Minibinder mutations against transforming growth factor-beta-induced protein ig-h3

The target is an arachnid transforming growth factor-beta-induced protein ig-h3, possibly a single domain of it.

Target sequence: MHVNSLSYVLVTLPLFFLDGPFTVFLPSNEALTKIPSEELAILKENVTLLREFLEYHIVQGAYFSGDLKDGQYLTTIHQKTPIRVGVRVDGCYRRLVEANNSPLFKADIPTKNGVIHVIDWILRPSDLSWCEGVILP

Starting binder sequence: DEDEINLSEEDMKLAKKNPDLIILLAREALLLEEKIKGFSKKDKKRTLEEGMRRVIERFKKEQAAANQ

Modelled complex:
């Protein structure tokens, strides 16, 4: 796994779970490079917004990709805007699973306390038009 | 795996009891991002671990002071 600040932190988050099981949507290193520098600076300055950002990537319950259904909503530990699951078949007839339209890049990584899915994009509540100001800008 | 941050058992237990500490550790990792740009994988890991340990030690001192 390519190391950067957010990827490294999000890989270690399951180790700090007190109550399980959890599903973690972990942005890939490539996904993290797509965050505009202004947004990243705000996350560094505002601990409340950083907390909300991280919590939106953590879902209560163990959800393996095969258990997810198209249109399913997953409640995060932030508990405001859910994550919306998409399931579709691509041009090669492969089953594609998405969280907020971000495909699972590497799915079903088991942990002691649940499962990790690597995604190619960060999750933002504004993906569902819940609160555009919570996950900057 | 070997790329995971290695913290002591005591520090991991403290973080599990204090969700705010987890967020402060994440913030420290973000603050170090520009410094570690271009570092080897080993040096990035070491630098992140050192920064996280400093945050944890400051957190412990603040908790001790608050409990007096």
């Amino acid at each position: 796994m390519h190391v950067n600040s957010l990827s490294y932190v999000l890989v270690t988050l399951p180790l700090f779970f007190l109550d399980g099981p959890f599903t973690v949507f972990l942005p890939s290193n490539e996904a993290l490079t797509k965050i505009p520098s202004e947004e990243l600076a705000i996350l560094k300055e505002n601990v409340t917004l950083l907390r909300e950002f991280l919590e939106y990537h953590i879902v209560q319950g163990a959800y393996f990709s095969g258990d997810l259904k198209d249109g399913q909503y997953l409640t995060t530990i932030h508990q405001k805007t859910p994550i919306r699951v998409g399931v579709r078949v691509d041009g090669c007839y492969r089953r594609l699973v998405e969280a907020n339209n971000s495909p699972l890049f590497k799915a079903d990584i088991p942990t002691k306390n649940g499962v990790i899915h690597v995604i190619d994009w960060i999750l933002r509540p504004s993906d569902l038009s819940w609160c555009e100001g919570v996950i900057l800008p | 795996d070997e790329d995971e941050i290695n913290l002591s058992e005591e520090d991991m237990k403290l973080a599990k009891k204090n969700p705010d500490l987890i967020i402060l550790l994440a913030r420290e990792a973000l603050l170090l991002e520009e410094k570690i740009k271009g570092f080897s994988k080993k040096d990035k890991k070491r630098t992140l671990e050192e920064g996280m340990r400093r945050v944890i030690e400051r957190f412990k001192k603040e908790q001790a002071a608050a409990n007096q």

All structures and binding outcomes here are predictions, with no experimental measurements behind them.

Step 1. Variant A15R/A29S, modelled against the target, loses affinity relative to the starting binder. Originally, binder Ala15 rests on target Phe16 and binder Ala29 on target Ser5. The variant has no reliable bound structure. Larger, more polar side chains may fit these sites poorly, but the two effects cannot be separated.

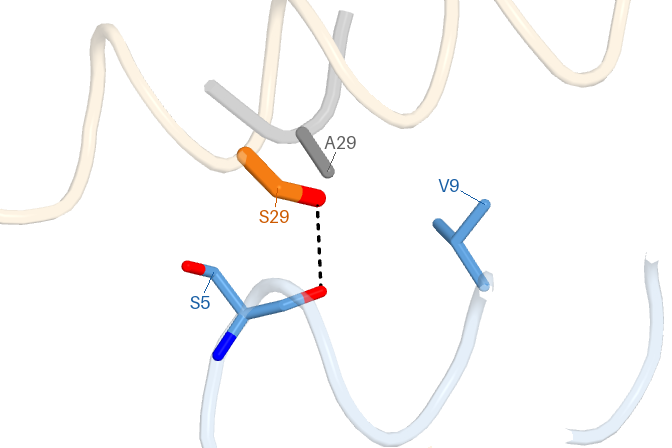
A29S beside target Ser5 and Val9, with the old side chain gray, the new one orange and target residues blue. Each close-up shows one of several predicted models, with close polar atoms joined by dashes; some don't hold up in repeat predictions, and the text doesn't count them.

Step 2. The predicted affinity of A15E/R27E/K45Q/L48Y is far lower than that of the running best, still the starting binder. Binder Arg27 normally hydrogen-bonds to the backbone of target Lys44, while binder Lys45 and Leu48 lie against target Tyr8. The variant cannot be placed with confidence. Glutamate's inability to replace arginine as a hydrogen-bond donor is one possible cause.

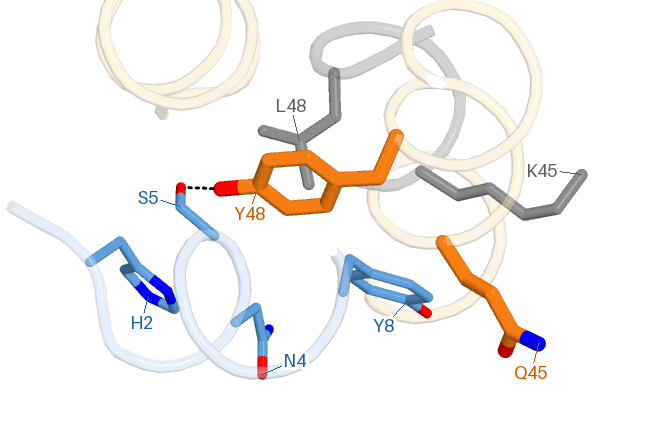
L48Y and K45Q near target His2, Asn4, Ser5 and Tyr8.

Step 3. D3G/K45R versus the running best is roughly a tie in predicted binding, and neither mutation is kept. Binder position 3 only grazes the target as aspartate or glycine, and Arg45 gives up the lysine's contact with target Tyr8. Neither original side chain appears to contribute much.

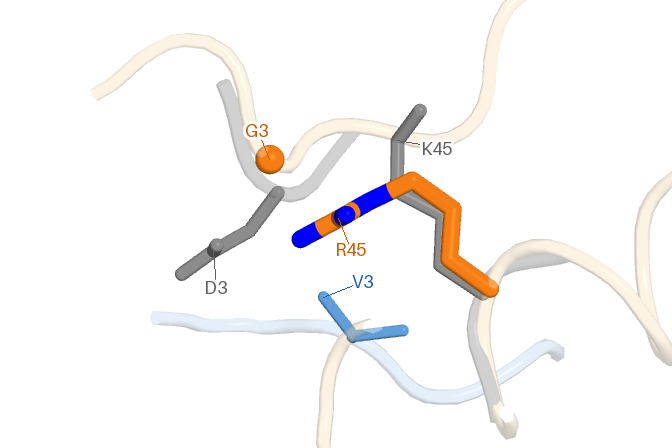
D3G and K45R with target Val3, the old binder overlaid on the new pose.

Step 4. Variant I22M/A29G/K41Y/M52Y shows a large computed gain in affinity and becomes the running best. In binder helix 2, Ile22 meets target Leu13 and Phe16, whereas the longer, flexible Met22 spans target Tyr8, Val9, Thr12 and Phe16. Binder Gly29 forms a backbone hydrogen bond to target Ser5, perhaps because removing the methyl allows a closer approach. In binder helix 3, Tyr41 replaces an unengaged lysine and reaches target Met1 and Val3. Binder Tyr52 sets its ring against target Tyr8, where methionine only skimmed target Val9. Binder Ala26, Leu30 and Leu48 also gain target Leu54, Leu40 and Asn4, respectively, although binder Glu33 loses its bond to the target Ser5 backbone. Broader packing plausibly explains the gain, which belongs to the four mutations jointly.

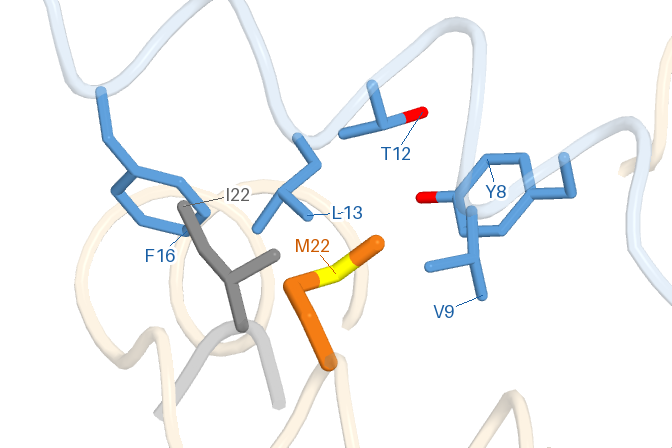
I22M among target Tyr8, Val9, Thr12, Leu13 and Phe16.

Step 5. Compared with the running best, D3G/I5M/A15V/I23Y has far lower predicted affinity. Binder Met5 adds target Thr12, and binder Val15 sits more fully on target Phe16. Binder Tyr23 trades target Leu50 for Leu13, Leu54 and a hydrogen bond to Glu55. However, binder Ala26 loses target Leu54, and binder Gly29 loses its bond to target Ser5. The added bulk may shift helix 2, costing more than the new contacts supply.

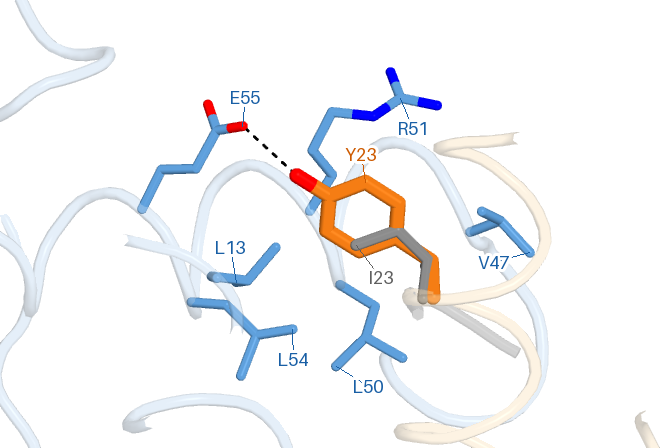
I23Y with target Leu13, Val47, Leu50, Arg51, Leu54 and Glu55.

Step 6. L7M/P19Q/L24F/L31K versus the running best gives a large predicted advantage to the running best. Binder Leu7, Pro19 and Leu31 ordinarily touch target Tyr8, Phe16 and Lys44, respectively, while binder Leu24 is peripheral. No dependable complex emerges. Polar glutamine beside an aromatic ring and lysine facing another lysine are both plausible liabilities.

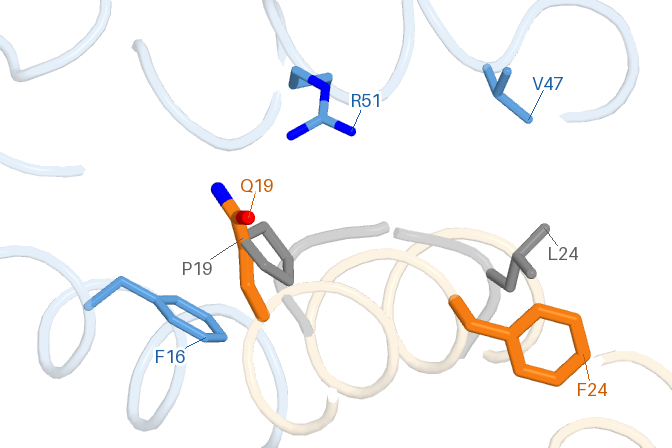
P19Q and L24F overlaid on the earlier pose, near target Phe16, Val47 and Arg51.

Step 7. Variant Y41K/Y52F, modelled against the target, shows a large loss in affinity. Binder Lys41 no longer holds target Met1 and Val3, and binder Phe52, lacking only the hydroxyl, merely brushes target Tyr8. Binder Met22, Ala26 and Leu30 also lose contacts. At least one tyrosine therefore seems to help seat the wider interface.

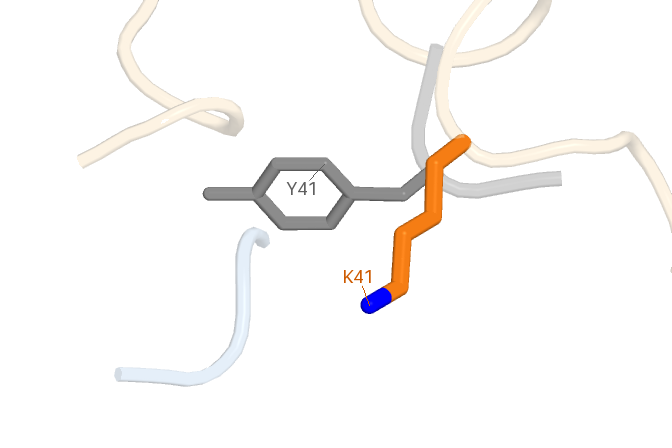
Y41K, the old binder overlaid on the new pose, with no target residue near enough to draw.

Step 8. The expected affinity of I5T/P19R/L24A/A26H falls far below that of the running best. Binder Ala26 fits against target Val9 and Leu54, where histidine may be too large. Binder Ile5 and Pro19, which cover target Tyr8 and Phe16, also become more polar. The variant's binding geometry is uncertain, so neither explanation is established.

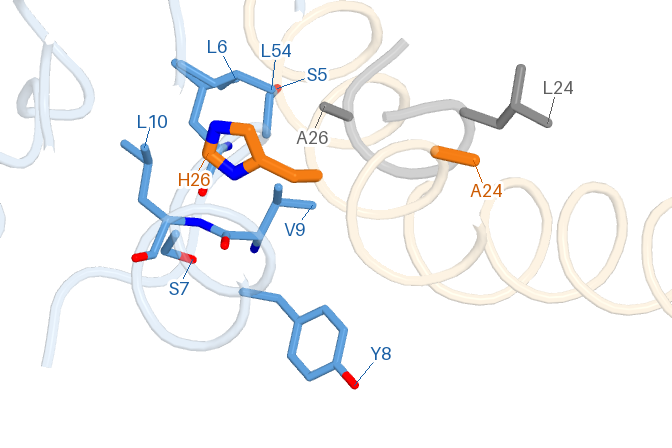
A26H and L24A overlaid on the earlier pose, with target Ser5 through Leu10 and Leu54.

Step 9. M12F/K45A versus the running best gives the advantage in predicted binding to the variant, and both mutations are carried forward. In binder helix 1, Met12 scarcely reaches target Tyr8, whereas Phe12 lies against target Thr12 and Phe16. Binder position 45 stays marginal, but neighboring binder Lys44 now contacts target Val3 and hydrogen-bonds to target Asn29. Binder Tyr41 loses target Met1. Aromatic packing is a likely contributor, although an indirect effect of K45A cannot be excluded.

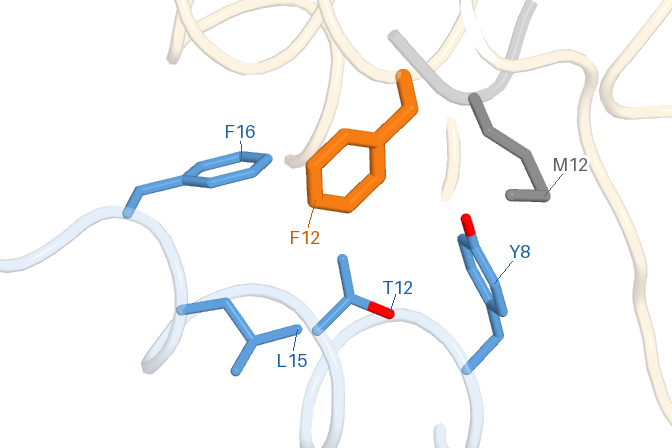
M12F beside target Tyr8, Thr12, Leu15 and Phe16.

Step 10. Variant I23G/R27Q/E33A/K44Y shows a large computed loss in affinity. Glycine removes the side chain with which binder Ile23 covers target Val47, Leu50 and Arg51. Binder Glu33 and Lys44, hydrogen-bond partners of target Ser5 and Asn29, are also replaced. No trustworthy structure results, but both hydrophobic and polar contacts probably suffer.

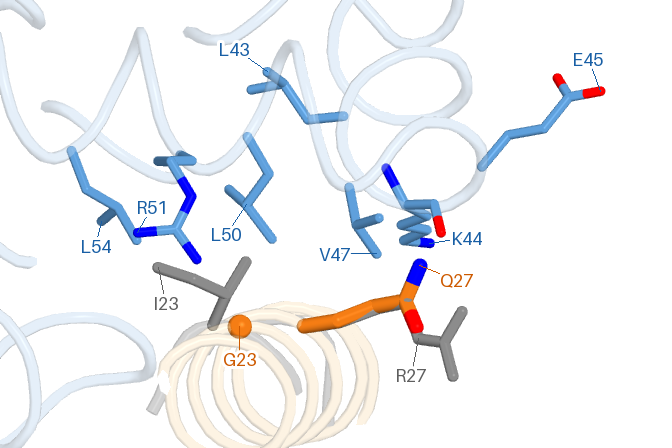
R27Q and I23G overlaid on the earlier pose, near target Lys44, Val47, Leu50 and Arg51.

Step 11. Relative to the running best, F12L/I23Y/L30Y/Y41S is predicted to bind far more weakly. Binder Leu30 nests among target Leu6, Leu40, Lys44 and Leu50, and tyrosine may crowd both this site and that of binder Ile23. Binder positions 12 and 41 lose their rings at the same time. The new contacts cannot be assigned reliably.

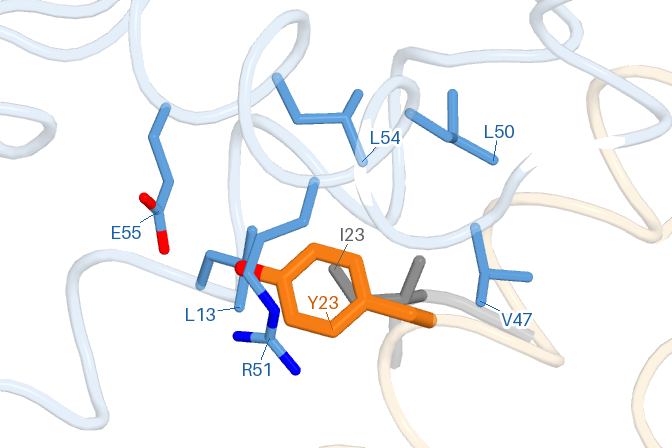
I23Y overlaid on the earlier pose, with target Leu13, Val47, Leu50 and Arg51.

Step 12. K16Y/I23D/Y41L/L48S versus the running best strongly favors the running best in predicted binding. The variant's placement is unresolved. Binder Asp23 would bring a charge against target Val47 and Leu50, a cost that nearby target Arg51 may not offset. Binder Ser48 would offer less surface than leucine to target Asn4 and Ser5.

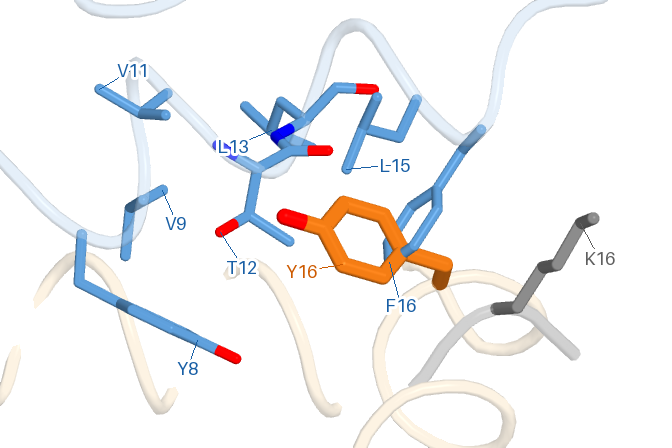
K16Y overlaid on the earlier pose, near target Thr12, Leu13, Leu15 and Phe16.

Step 13. Variant D3V/A15F/A26Y/R27S, modelled against the target, loses much affinity. Large rings replace binder Ala15, against target Phe16, and binder Ala26, against target Val9 and Leu54. Serine shortens the side chain that reaches target Lys44 and Val47. Crowding and lost packing are both plausible, though no well-defined complex confirms either.

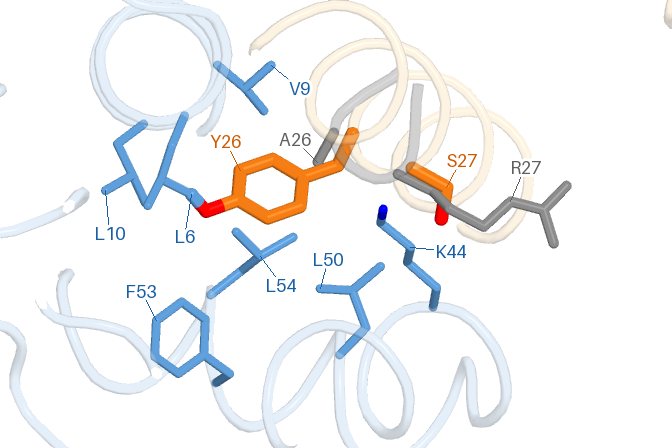
A26Y and R27S with target Leu6, Val9, Lys44, Leu50 and Leu54.

Step 14. The predicted affinity of F12V/I23N/A45S/L48Y is far lower than that of the running best. Binder Val12 may be too short to reach target Phe16, and binder Asn23 would present an amide to nonpolar target Val47 and Leu50. Without a dependable bound model, the individual contributions remain unknown.

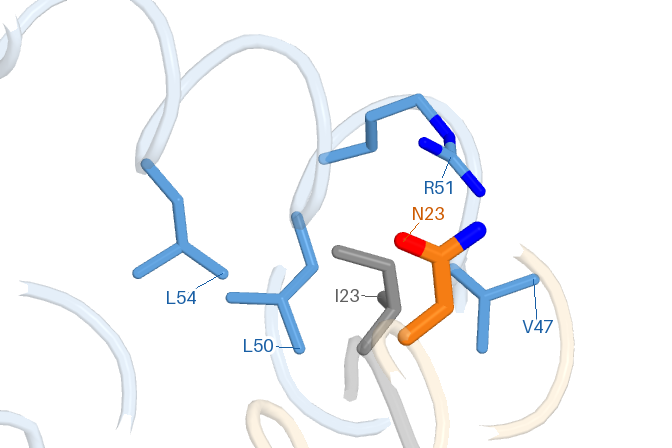
I23N overlaid on the earlier pose, beside target Val47, Leu50, Arg51 and Leu54.

Step 15. D3T/L30T versus the running best leaves the running best far ahead in computed binding. The variant docks without confidence. Because binder Asp3 is peripheral and its replacement is tolerated in step 3, L30T is the likelier cause. Shorter, polar threonine probably underfills the space among target Leu6, Leu40 and Leu50.

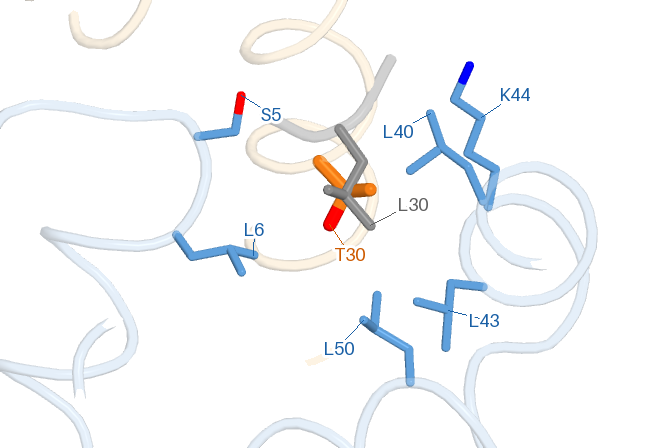
L30T overlaid on the earlier pose, among target Leu6, Leu40, Lys44 and Leu50.

Step 16. Variant I5M/F12S/L25A/L48Q shows a large predicted drop in affinity. Binder Ser12 lacks the ring that covers target Thr12 and Phe16, and binder Gln48 replaces the leucine beside target Asn4 and Ser5. Binder Leu25 hardly meets the target, so trimming it might instead affect the fold. The bound arrangement is too uncertain to distinguish these effects.

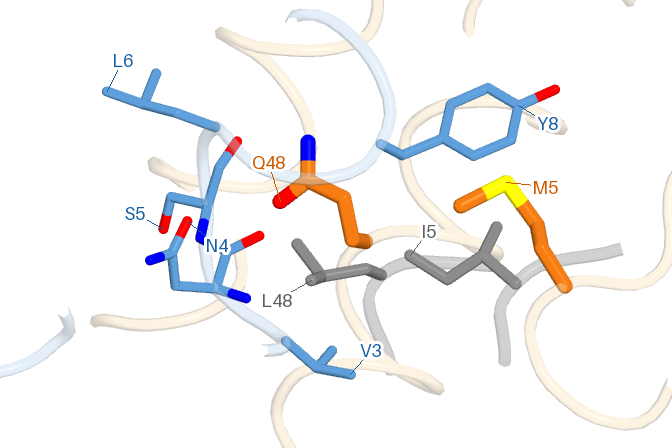
L48Q and I5M overlaid on the earlier pose, near target Val3, Asn4, Ser5 and Tyr8.

Step 17. Compared with the running best, A15R/R27M has much lower expected affinity. Binder Arg15 only skims target Tyr8 and Phe16, whereas alanine sits against the latter. Binder Met27 keeps target Lys44 but exchanges Val47 for Leu50. Binder Phe12, Glu33 and Tyr41 lose target Thr12, Leu32 and His2, respectively, suggesting that the disturbance spreads across all three helices.

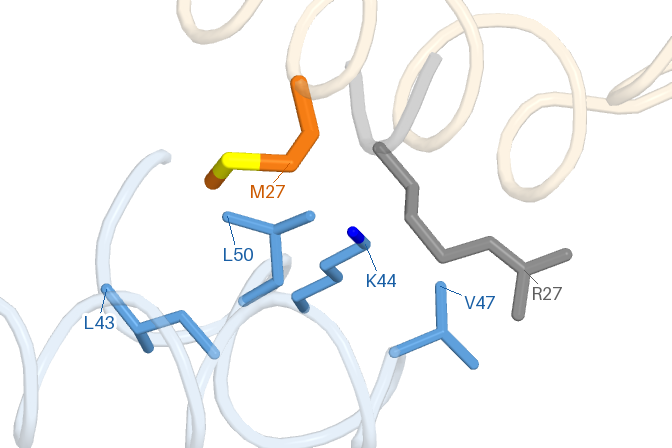
R27M beside target Leu43, Lys44, Val47 and Leu50.

The best design overall comes from step 9 and carries M12F/I22M/A29G/K41Y/K45A/M52Y. It has a confidently modelled interface and is predicted to bind far better than the starting binder.

Final sequence: DEDEINLSEEDFKLAKKNPDLMILLAREGLLLEEKIKGFSYKDKARTLEEGYRRVIERFKKEQAAANQ

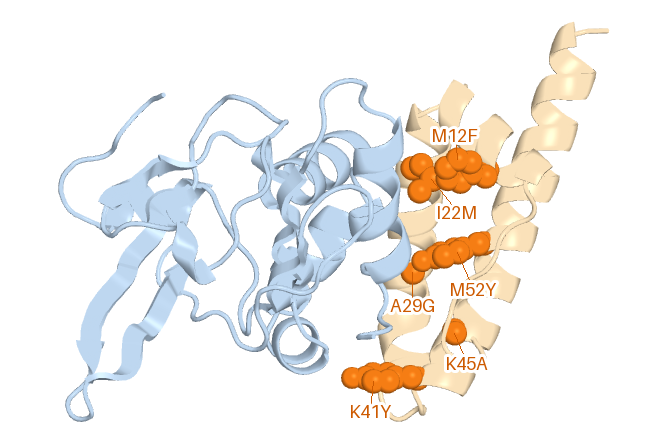
The final complex, with the target pale blue, the binder pale orange and side chains that differ from the start as orange spheres.

The predictions favor a closely fitted, largely nonpolar face on binder helix 2. Binder Met22 spans the target stretch from Tyr8 to Phe16, binder Ile23 covers target Val47 and Leu50, and binder Leu30 occupies the target's leucine cluster. Small residues suit the close approaches at binder Ala15, Ala26 and Gly29. Aromatic side chains extend the interface: binder Phe12 meets target Thr12 and Phe16, binder Tyr41 meets target His2 and Val3, and binder Tyr52 meets target Tyr8. Polar contacts complete it, with a salt bridge from binder Asp20 to target Arg51, hydrogen bonds from binder Gly29 and Glu33 to target Ser5, and another from binder Lys44 to target Asn29.

The predictions disfavor enlarging binder Ala15 or Ala26, placing small, polar or aromatic residues at positions 23 or 30, losing Phe12 or the tyrosine pair, and replacing Arg27 or Leu48. Since every step combines mutations, these single-position preferences remain inferences.